# Single-residue variants of a nanobody against a DUF3225 domain-containing protein

Target, a DUF3225 domain-containing protein: MEEFDRASVEAEIRAEFEAYEAALGANDVERLTGFFWEDPRAARLSPGGGLYGHDQIAGFRKARDVSDIARELSEVRITAFSADFGTATCEYRRLGSGRRGAQSQVWMRRPEGWRIVSAHVSLDA

Starting nanobody (VHH): QVQLVESGGGLVQAGGSLRLSCAASGFTLDDYVTAWFRRAPGKEREFVAAISPSGGSTFYTDSVKGRFTISRDHAKNTVSLQMNSLRPEDTAVYYCATGRGGRRFSYWGQGTRVTVSA

This is the structural model for those sequences.
Amino acid sequence: MEEFDRASVEAEIRAEFEAYEAALGANDVERLTGFFWEDPRAARLSPGGGLYGHDQIAGFRKARDVSDIARELSEVRITAFSADFGTATCEYRRLGSGRRGAQSQVWMRRPEGWRIVSAHVSLDA
Amino acid sequence: QVQLVESGGGLVQAGGSLRLSCAASGFTLDDYVTAWFRRAPGKEREFVAAISPSGGSTFYTDSVKGRFTISRDHAKNTVSLQMNSLRPEDTAVYYCATGRGGRRFSYWGQGTRVTVSA
Repeated sequence: MEEFDRASVEAEIRAEFEAYEAALGANDVERLTGFFWEDPRAARLSPGGGLYGHDQIAGFRKARDVSDIARELSEVRITAFSADFGTATCEYRRLGSGRRGAQSQVWMRRPEGWRIVSAHVSLDA
Repeated sequence: QVQLVESGGGLVQAGGSLRLSCAASGFTLDDYVTAWFRRAPGKEREFVAAISPSGGSTFYTDSVKGRFTISRDHAKNTVSLQMNSLRPEDTAVYYCATGRGGRRFSYWGQGTRVTVSA
């Protein structure tokens, strides 16, 4: 039975979360896609439906409507469950429309670095 | 020799300020996320603040937000933690750590002691 350094793991995930949010604000499609696990089991769910596998996620980023992507985050929470696994959750408001949403991401440490293996994004009507 | 050395700790009265410094030798901090952690007696180590390699992004634990400021000096190869409005609860050994983005924090300093008296 091994303990892990919860504070360090959460800081690692938080740093990746912040890098993801910066890439989102810049609409850096290649960078955004690169945060996702390159595997057919990766998934990103949204009100428009699920994207299953890295290829579908990459395609979504290229075709995404970016007219209202800037957002303000609140309630950011990073929780590590092991040395190699944790979640990042937040609430957000899109600055253009004022629409509110929430986001959850499951992060896993892979040989290539931290990757999102599962994500869910909500956005109100 | 790859080293991180913290400095600037000491005894200070509540409401006072201290500036901690983390200096790297044997490598440049420019490619690394740099973070401060702290450990109070009898408690788990906790995250305090971090700064991106470029210095463009910072993040803080809630209890220090608005009081502590992390900054990077590329020319001196240092990261600093300005600690204002100190409270007795900030008493701890403070550690500097670095890691490449997406990787473990693999370089750690020995720590510098901060004591805040009531």

The site on the target comprised a helical stretch from Arg6 to Glu18, the strand residues Arg109, Arg110 and Trp114, and the loop residues Asp5, Asp84 and Pro111 to Gly113. Along the helix, the small side chains of Ala7, Ser8, Ala11 and Ala15 lay among charged ones, including Glu12, Arg14 and Glu16.

All structures and binding outcomes described here were computed, and none was measured. Each variant carried one change to the binder and was compared with the incumbent, the best design up to that point. Residues are numbered sequentially along each chain, without an antibody numbering scheme.

## 1. p.Arg104Thr

Replacing Arg104 with threonine in the binder's third complementarity-determining region (CDR3) gave a predicted loss. The change exchanged a long, positively charged side chain for a short, neutral one. Neither the starting design nor the variant could be placed reliably on the target, so no specific contact explained the difference.

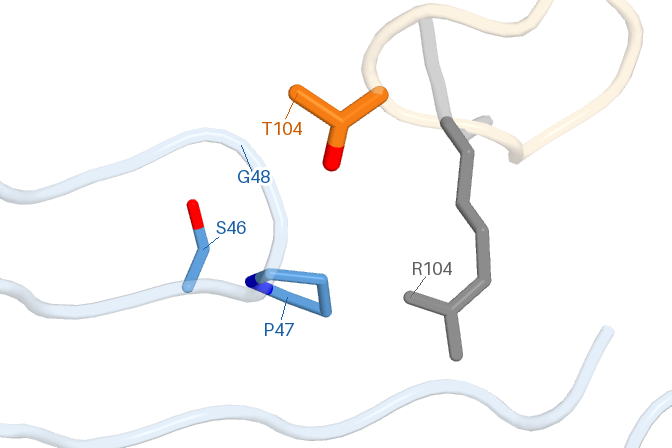
The p.Arg104Thr change, with the earlier binder laid onto the variant's pose, showing the old side chain in gray, the new one in orange and target Ser46, Pro47 and Gly48 in blue. The close-ups each come from a single predicted structure, whose polar contacts are dashed; only those that persist from model to model count as bonds in the text.

## 2. p.Arg104Asp

Aspartate at the same position also came out behind the starting design in the prediction. This change reversed the charge, and the binding geometry remained uncertain. Together with the threonine result, it suggested that arginine's length or positive charge was useful here.

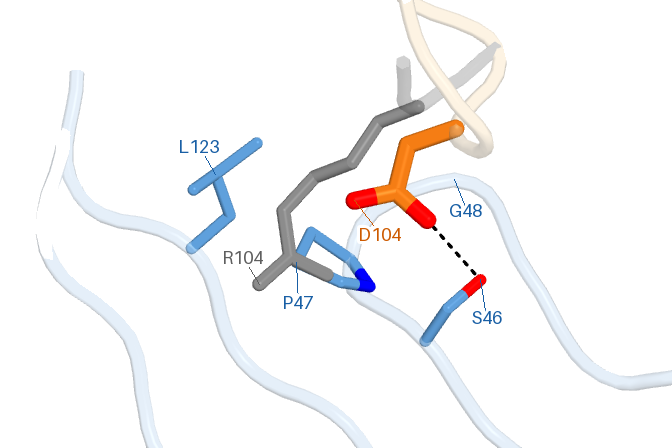
The p.Arg104Asp change with target Ser46, Pro47, Gly48 and Leu123, the earlier binder superposed on the variant's pose.

## 3. p.Arg103Gly

Changing the neighbouring CDR3 residue, Arg103, to glycine was predicted to be harmful. Glycine removes the charged side chain and allows the backbone more conformations. Either effect could have mattered, but neither design had a dependable model of the complex in which to trace it.

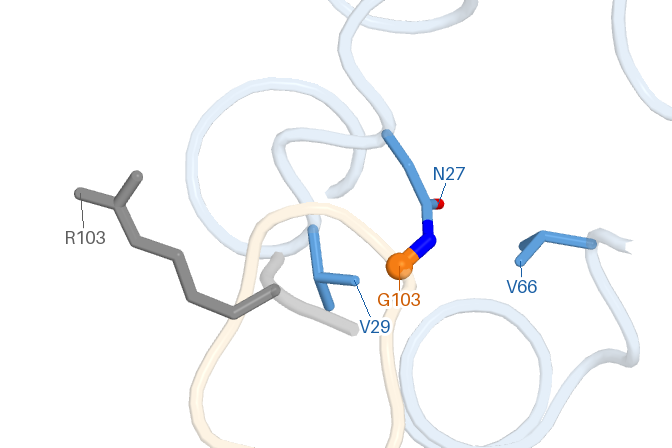
The p.Arg103Gly change with target Asn27, Val29 and Val66, the earlier binder superposed on the variant's pose.

## 4. p.Gly102Tyr

A tyrosine in place of CDR3 Gly102 put the variant behind in the prediction. The binder still had no settled orientation on the target. A large aromatic ring may have been hard to accommodate in this part of the loop, although there were no trustworthy contacts to confirm that.

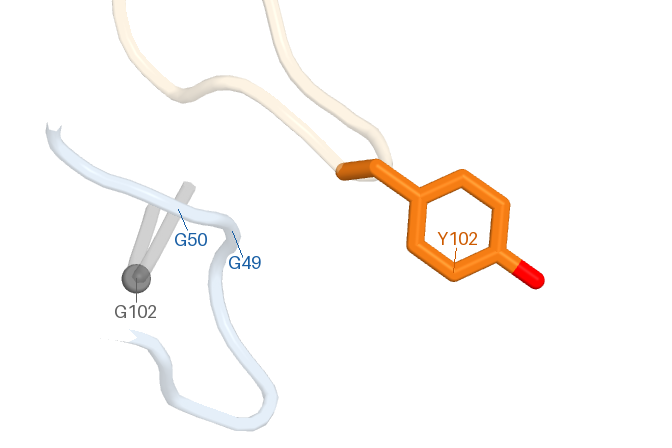
The p.Gly102Tyr change with target Gly49 and Gly50, the earlier binder superposed on the variant's pose.

## 5. p.Gly101Val

Substituting valine for Gly101 in CDR3 produced a predicted loss, and the starting design remained the incumbent. Valine adds a branched, nonpolar side chain and reduces backbone freedom. Neither property was enough to define where the binder sat, and the cause of the loss stayed unresolved.

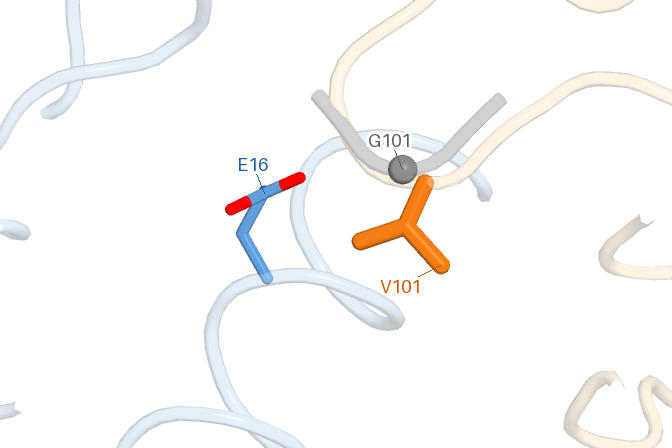
The p.Gly101Val change, shown with target Glu16.

## 6. p.Gly101Pro

Proline in place of Gly101 gave a large predicted gain. The binder now adopted a credible pose, in which Pro101 only grazed target Glu16. So light a contact seemed unlikely to account for the improvement. Because proline's ring closes onto its own backbone nitrogen, a plausible inference was that it held CDR3 in a shape that presented neighbouring residues to the target. This variant became the incumbent, and Pro101 was carried forward.

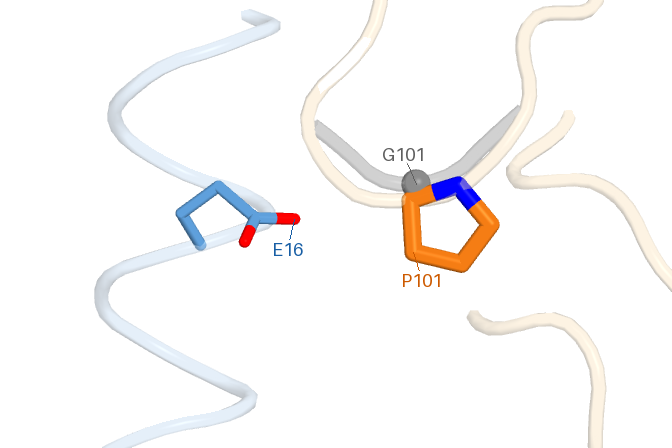
The p.Gly101Pro change, shown with target Glu16.

## 7. p.Pro101Asp

With Pro101 changed to aspartate, the binder fell far behind the new incumbent in the prediction. Proline had brushed target Glu16, whereas the aspartate variant had no reliable placement. The loop probably lost its conformational restraint, and a carboxylate near that glutamate may have added repulsion.

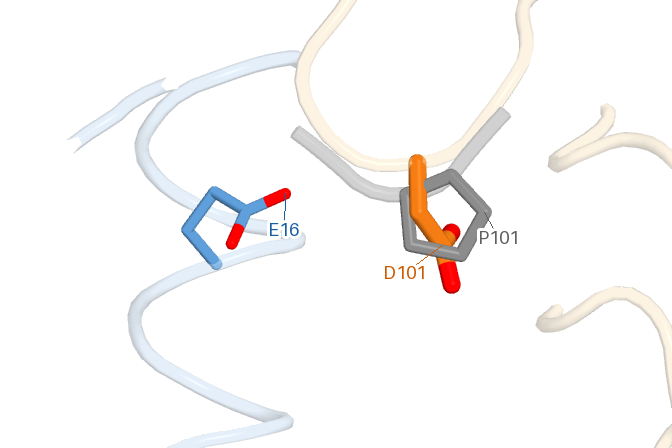
The p.Pro101Asp change, shown with target Glu16.

## 8. p.Pro101Lys

Lysine at binder position 101 was predicted to be very harmful. In principle, its positive charge could have paired with target Glu16, which proline had touched only lightly, but no convincing complex emerged. Large losses with both charges suggested that loop shape mattered more here than electrostatics.

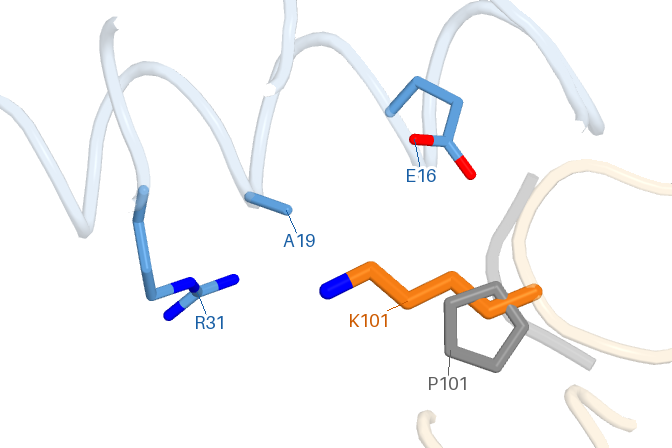
The p.Pro101Lys change, shown with target Glu16, Ala19 and Arg31.

## 9. p.Phe105Thr

Exchanging CDR3 Phe105 for threonine caused a large predicted loss. In the incumbent, Phe105 rested against target Ala11 and Glu12, and its backbone formed a hydrogen bond to Glu12. The variant could not be positioned with confidence. Alanine leaves room on a helix surface for a broad ring to approach, and threonine was probably too small to cover that patch.

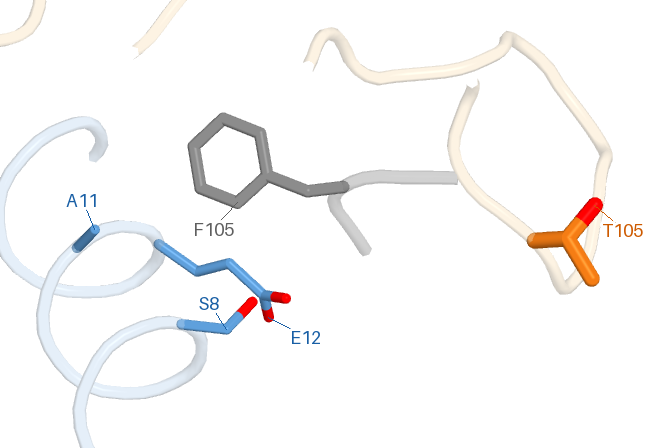
The p.Phe105Thr change with target Ser8, Ala11 and Glu12, the variant superposed on the earlier design's pose.

## 10. p.Phe105Arg

The variant with arginine in place of Phe105 came out far behind in the prediction. The defined arrangement against target Ala11 and Glu12 disappeared, even though arginine could in principle form a salt bridge with the glutamate. A long, flexible, charged side chain appeared to be a poor substitute for the nonpolar ring.

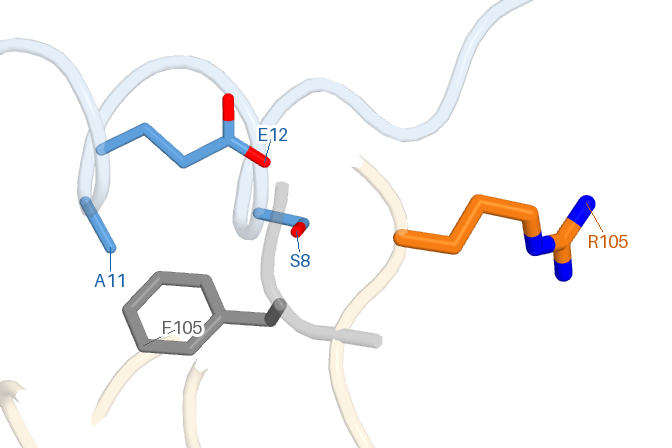
The p.Phe105Arg change with target Ser8, Ala11 and Glu12, the variant superposed on the earlier design's pose.

## 11. p.Ser57Gly

In CDR2, reducing Ser57 to glycine was predicted to be harmful. The serine had made marginal contact with target Glu18, while glycine kept no consistent contact with the target. The loss could have reflected that small interaction, or greater flexibility in a loop that already had glycines at positions 55 and 56.

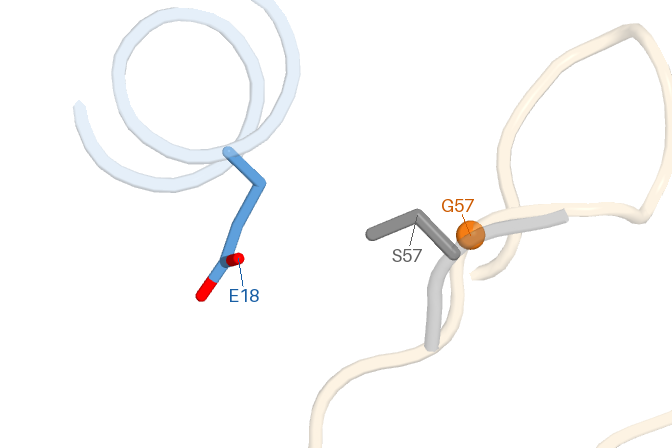
The p.Ser57Gly change, shown with target Glu18.

## 12. p.Pro101His

A histidine substituted for Pro101 led to a large predicted loss. The pose in which proline skimmed target Glu16 gave way to an uncertain one. Histidine has a ring, but it does not tie back to the main chain, so the result was consistent with a role for proline in shaping CDR3.

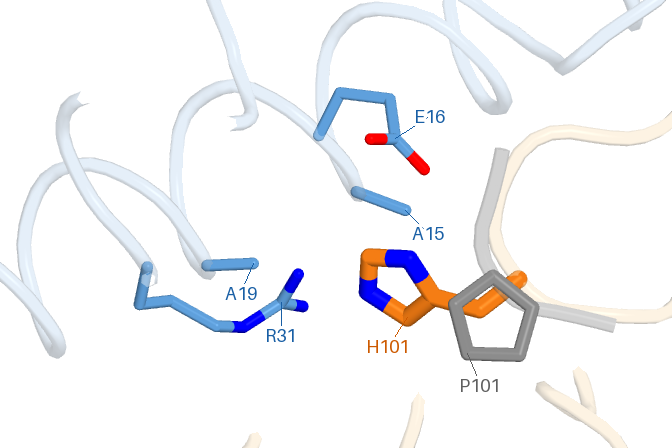
The p.Pro101His change, shown with target Ala15, Glu16, Ala19 and Arg31.

## 13. p.Phe105Tyr

Converting Phe105 to tyrosine left the binder far behind in the prediction. Although the change added only a hydroxyl group, the fit against target Ala11 and Glu12 was replaced by a poorly defined complex. The ring may have occupied a space with no room, or no hydrogen-bonding partner, for a polar tip. Aromatic character alone was evidently insufficient.

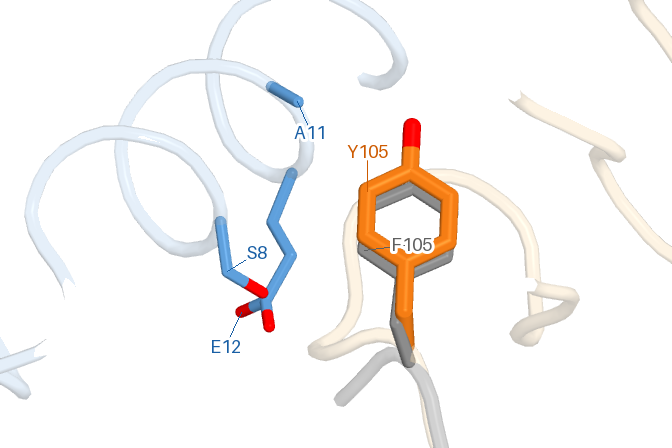
The p.Phe105Tyr change with target Ser8, Ala11 and Glu12, the variant superposed on the earlier design's pose.

## 14. p.Arg104Glu

Glutamate in place of CDR3 Arg104 was predicted to be severely harmful. In the incumbent, the arginine formed a salt bridge with target Asp84 and lay against target Arg109, despite their shared positive charge. Glutamate might have complemented Arg109, yet the variant had no dependable pose. This suggested that the pairing with Asp84 outweighed any repulsion between the arginines, in keeping with the earlier losses for threonine and aspartate.

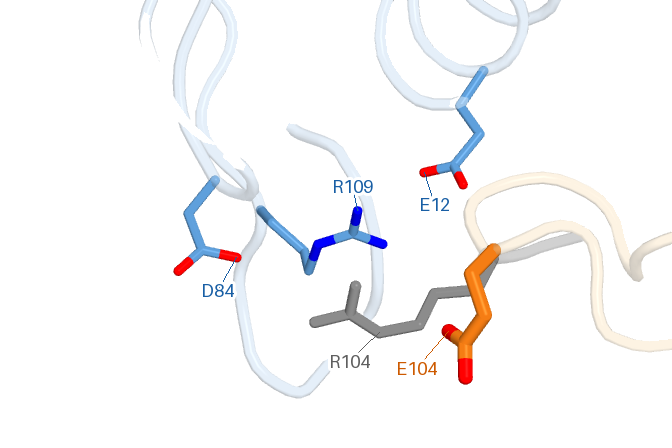
The p.Arg104Glu change, shown with target Glu12, Asp84 and Arg109.

## 15. p.Arg103Ser

Shortening CDR3 Arg103 to serine resulted in a predicted loss. The arginine had hydrogen-bonded to the backbone of target Pro111 and Glu112 and packed against Glu112. Serine made only glancing contacts with target Glu12, Arg109 and Trp114. The binder retained a pose, but the short side chain presumably could not reach the backbone carbonyls of the target loop, which are natural acceptors for arginine's guanidinium group.

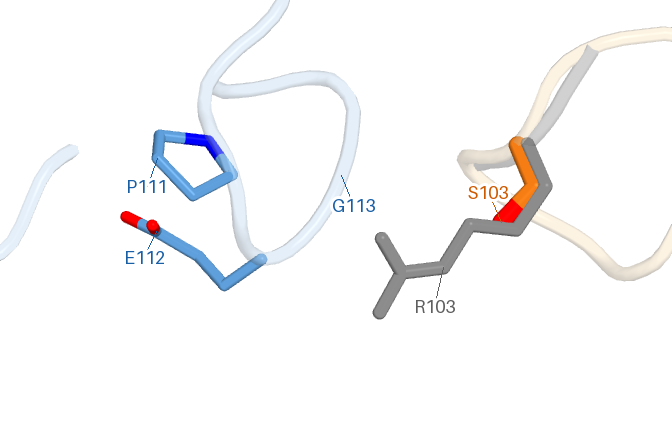
The p.Arg103Ser change, shown with target Pro111, Glu112 and Gly113.

## 16. p.Val33Phe

Enlarging Val33 in CDR1 to phenylalanine brought a large predicted loss. Valine had sat against target Ala15, a pairing of compact nonpolar side chains, and the variant no longer docked convincingly. The larger ring probably crowded a place where the binder already approached the helix closely.

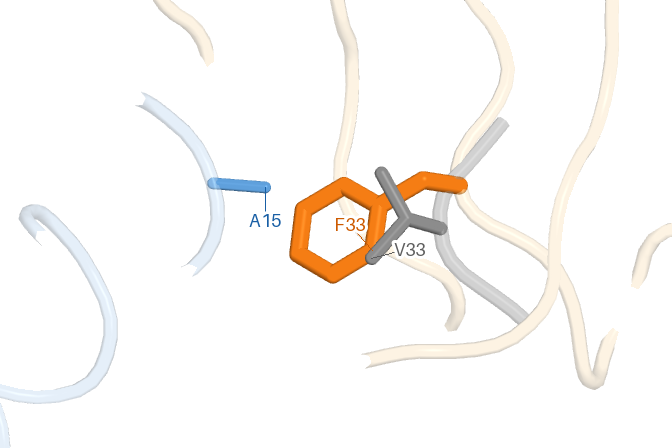
The p.Val33Phe change, shown with target Ala15.

## 17. p.Pro101Tyr

When tyrosine replaced Pro101, the variant came out behind in the prediction. Tyrosine packed against target Ala15 and Glu16, a more substantial contact than proline's light touch on Glu16. Elsewhere, however, binder Gly102 lost its main-chain hydrogen bond with the backbone of target Trp114, and binder Arg103 lost its hydrogen bonds to the backbone of target Pro111 and Glu112. Binder Lys65 also came near the similarly charged target Arg14.

The added packing may explain why tyrosine supported a pose when the other replacements for proline did not. It apparently failed to compensate for the hydrogen bonds lost farther along CDR3, and the incumbent was retained.

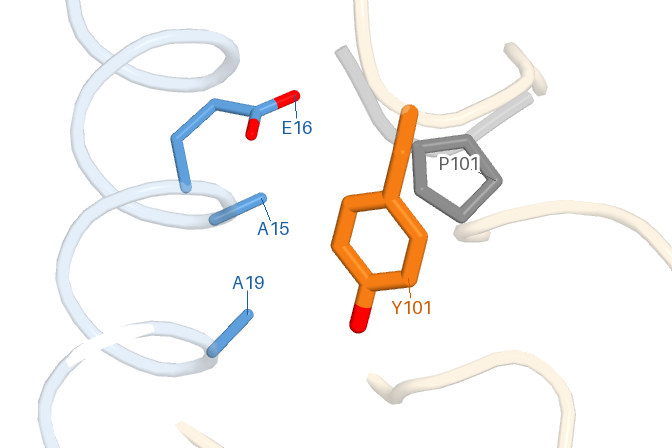
The p.Pro101Tyr change, shown with target Ala15, Glu16 and Ala19.

## 18. p.Ser54Pro

Changing Ser54 in CDR2 to proline was predicted to be helpful. Neither residue made persistent contact with the target, so direct interactions did not explain the gain. Proline may have stiffened the glycine-rich loop and steadied nearby binder residues that faced the helix. The variant became the incumbent, with Pro54 kept alongside Pro101.

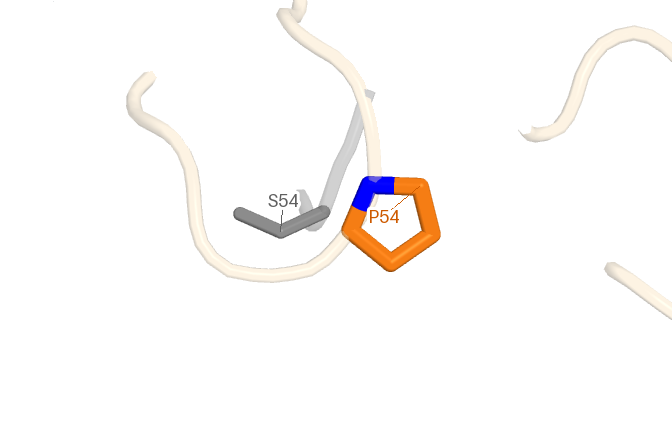
The p.Ser54Pro change, with no target residue near enough to be drawn.

## The best design and what the predictions favored

The best design overall combined p.Gly101Pro and p.Ser54Pro: QVQLVESGGGLVQAGGSLRLSCAASGFTLDDYVTAWFRRAPGKEREFVAAISPPGGSTFYTDSVKGRFTISRDHAKNTVSLQMNSLRPEDTAVYYCATGRPGRRFSYWGQGTRVTVSA

It came out far ahead of the starting design in the prediction, although confidence in its modelled interface was only moderate.

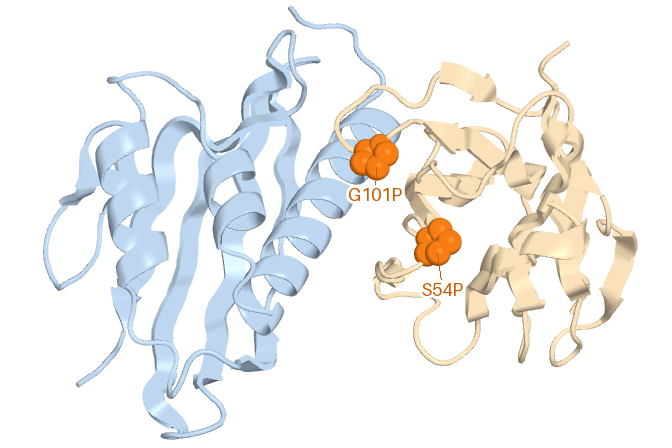
The whole final complex, with the target in pale blue, the binder in pale orange and the side chains that differ from the start as orange spheres.

The predictions favored a binder that covered the small residues of the target helix with closely fitting nonpolar side chains. Binder Phe105 lay on target Ala11 and Glu12 and was strongly preferred to threonine, arginine and even tyrosine. Opposite target Ala15, a compact valine at binder position 33 was strongly preferred to phenylalanine. In the framework, Phe37, Phe47 and Trp108 together covered target Ala7, Ser8 and Ala11, while CDR2 Phe59 met target Arg14, Ala15 and Glu18. These additional aromatic positions were not varied, so their importance rested on the model alone.

Around that patch, the favored polar contacts came from long, positive side chains in CDR3: Arg103 reached the backbone of target Pro111 and Glu112, and Arg104 paired with target Asp84. Binder Gly102 used its backbone to bond with target Glu16 and Trp114. Framework Glu44 and Arg45 formed salt bridges with target Arg6 and Asp5, respectively, and framework Lys65 lay near the like charge of target Arg14, but none of these framework residues was tested.

The predictions also favored proline at binder positions 101 and 54, where it made little or no contact and probably acted through loop shape. They argued against shortening Arg103 or Arg104, placing an acid at 104, adding aromatic bulk at 33 or 102, introducing polarity at 105, reducing Ser57 to glycine, or gaining local packing at 101 at the expense of the hydrogen bonds made by the rest of CDR3.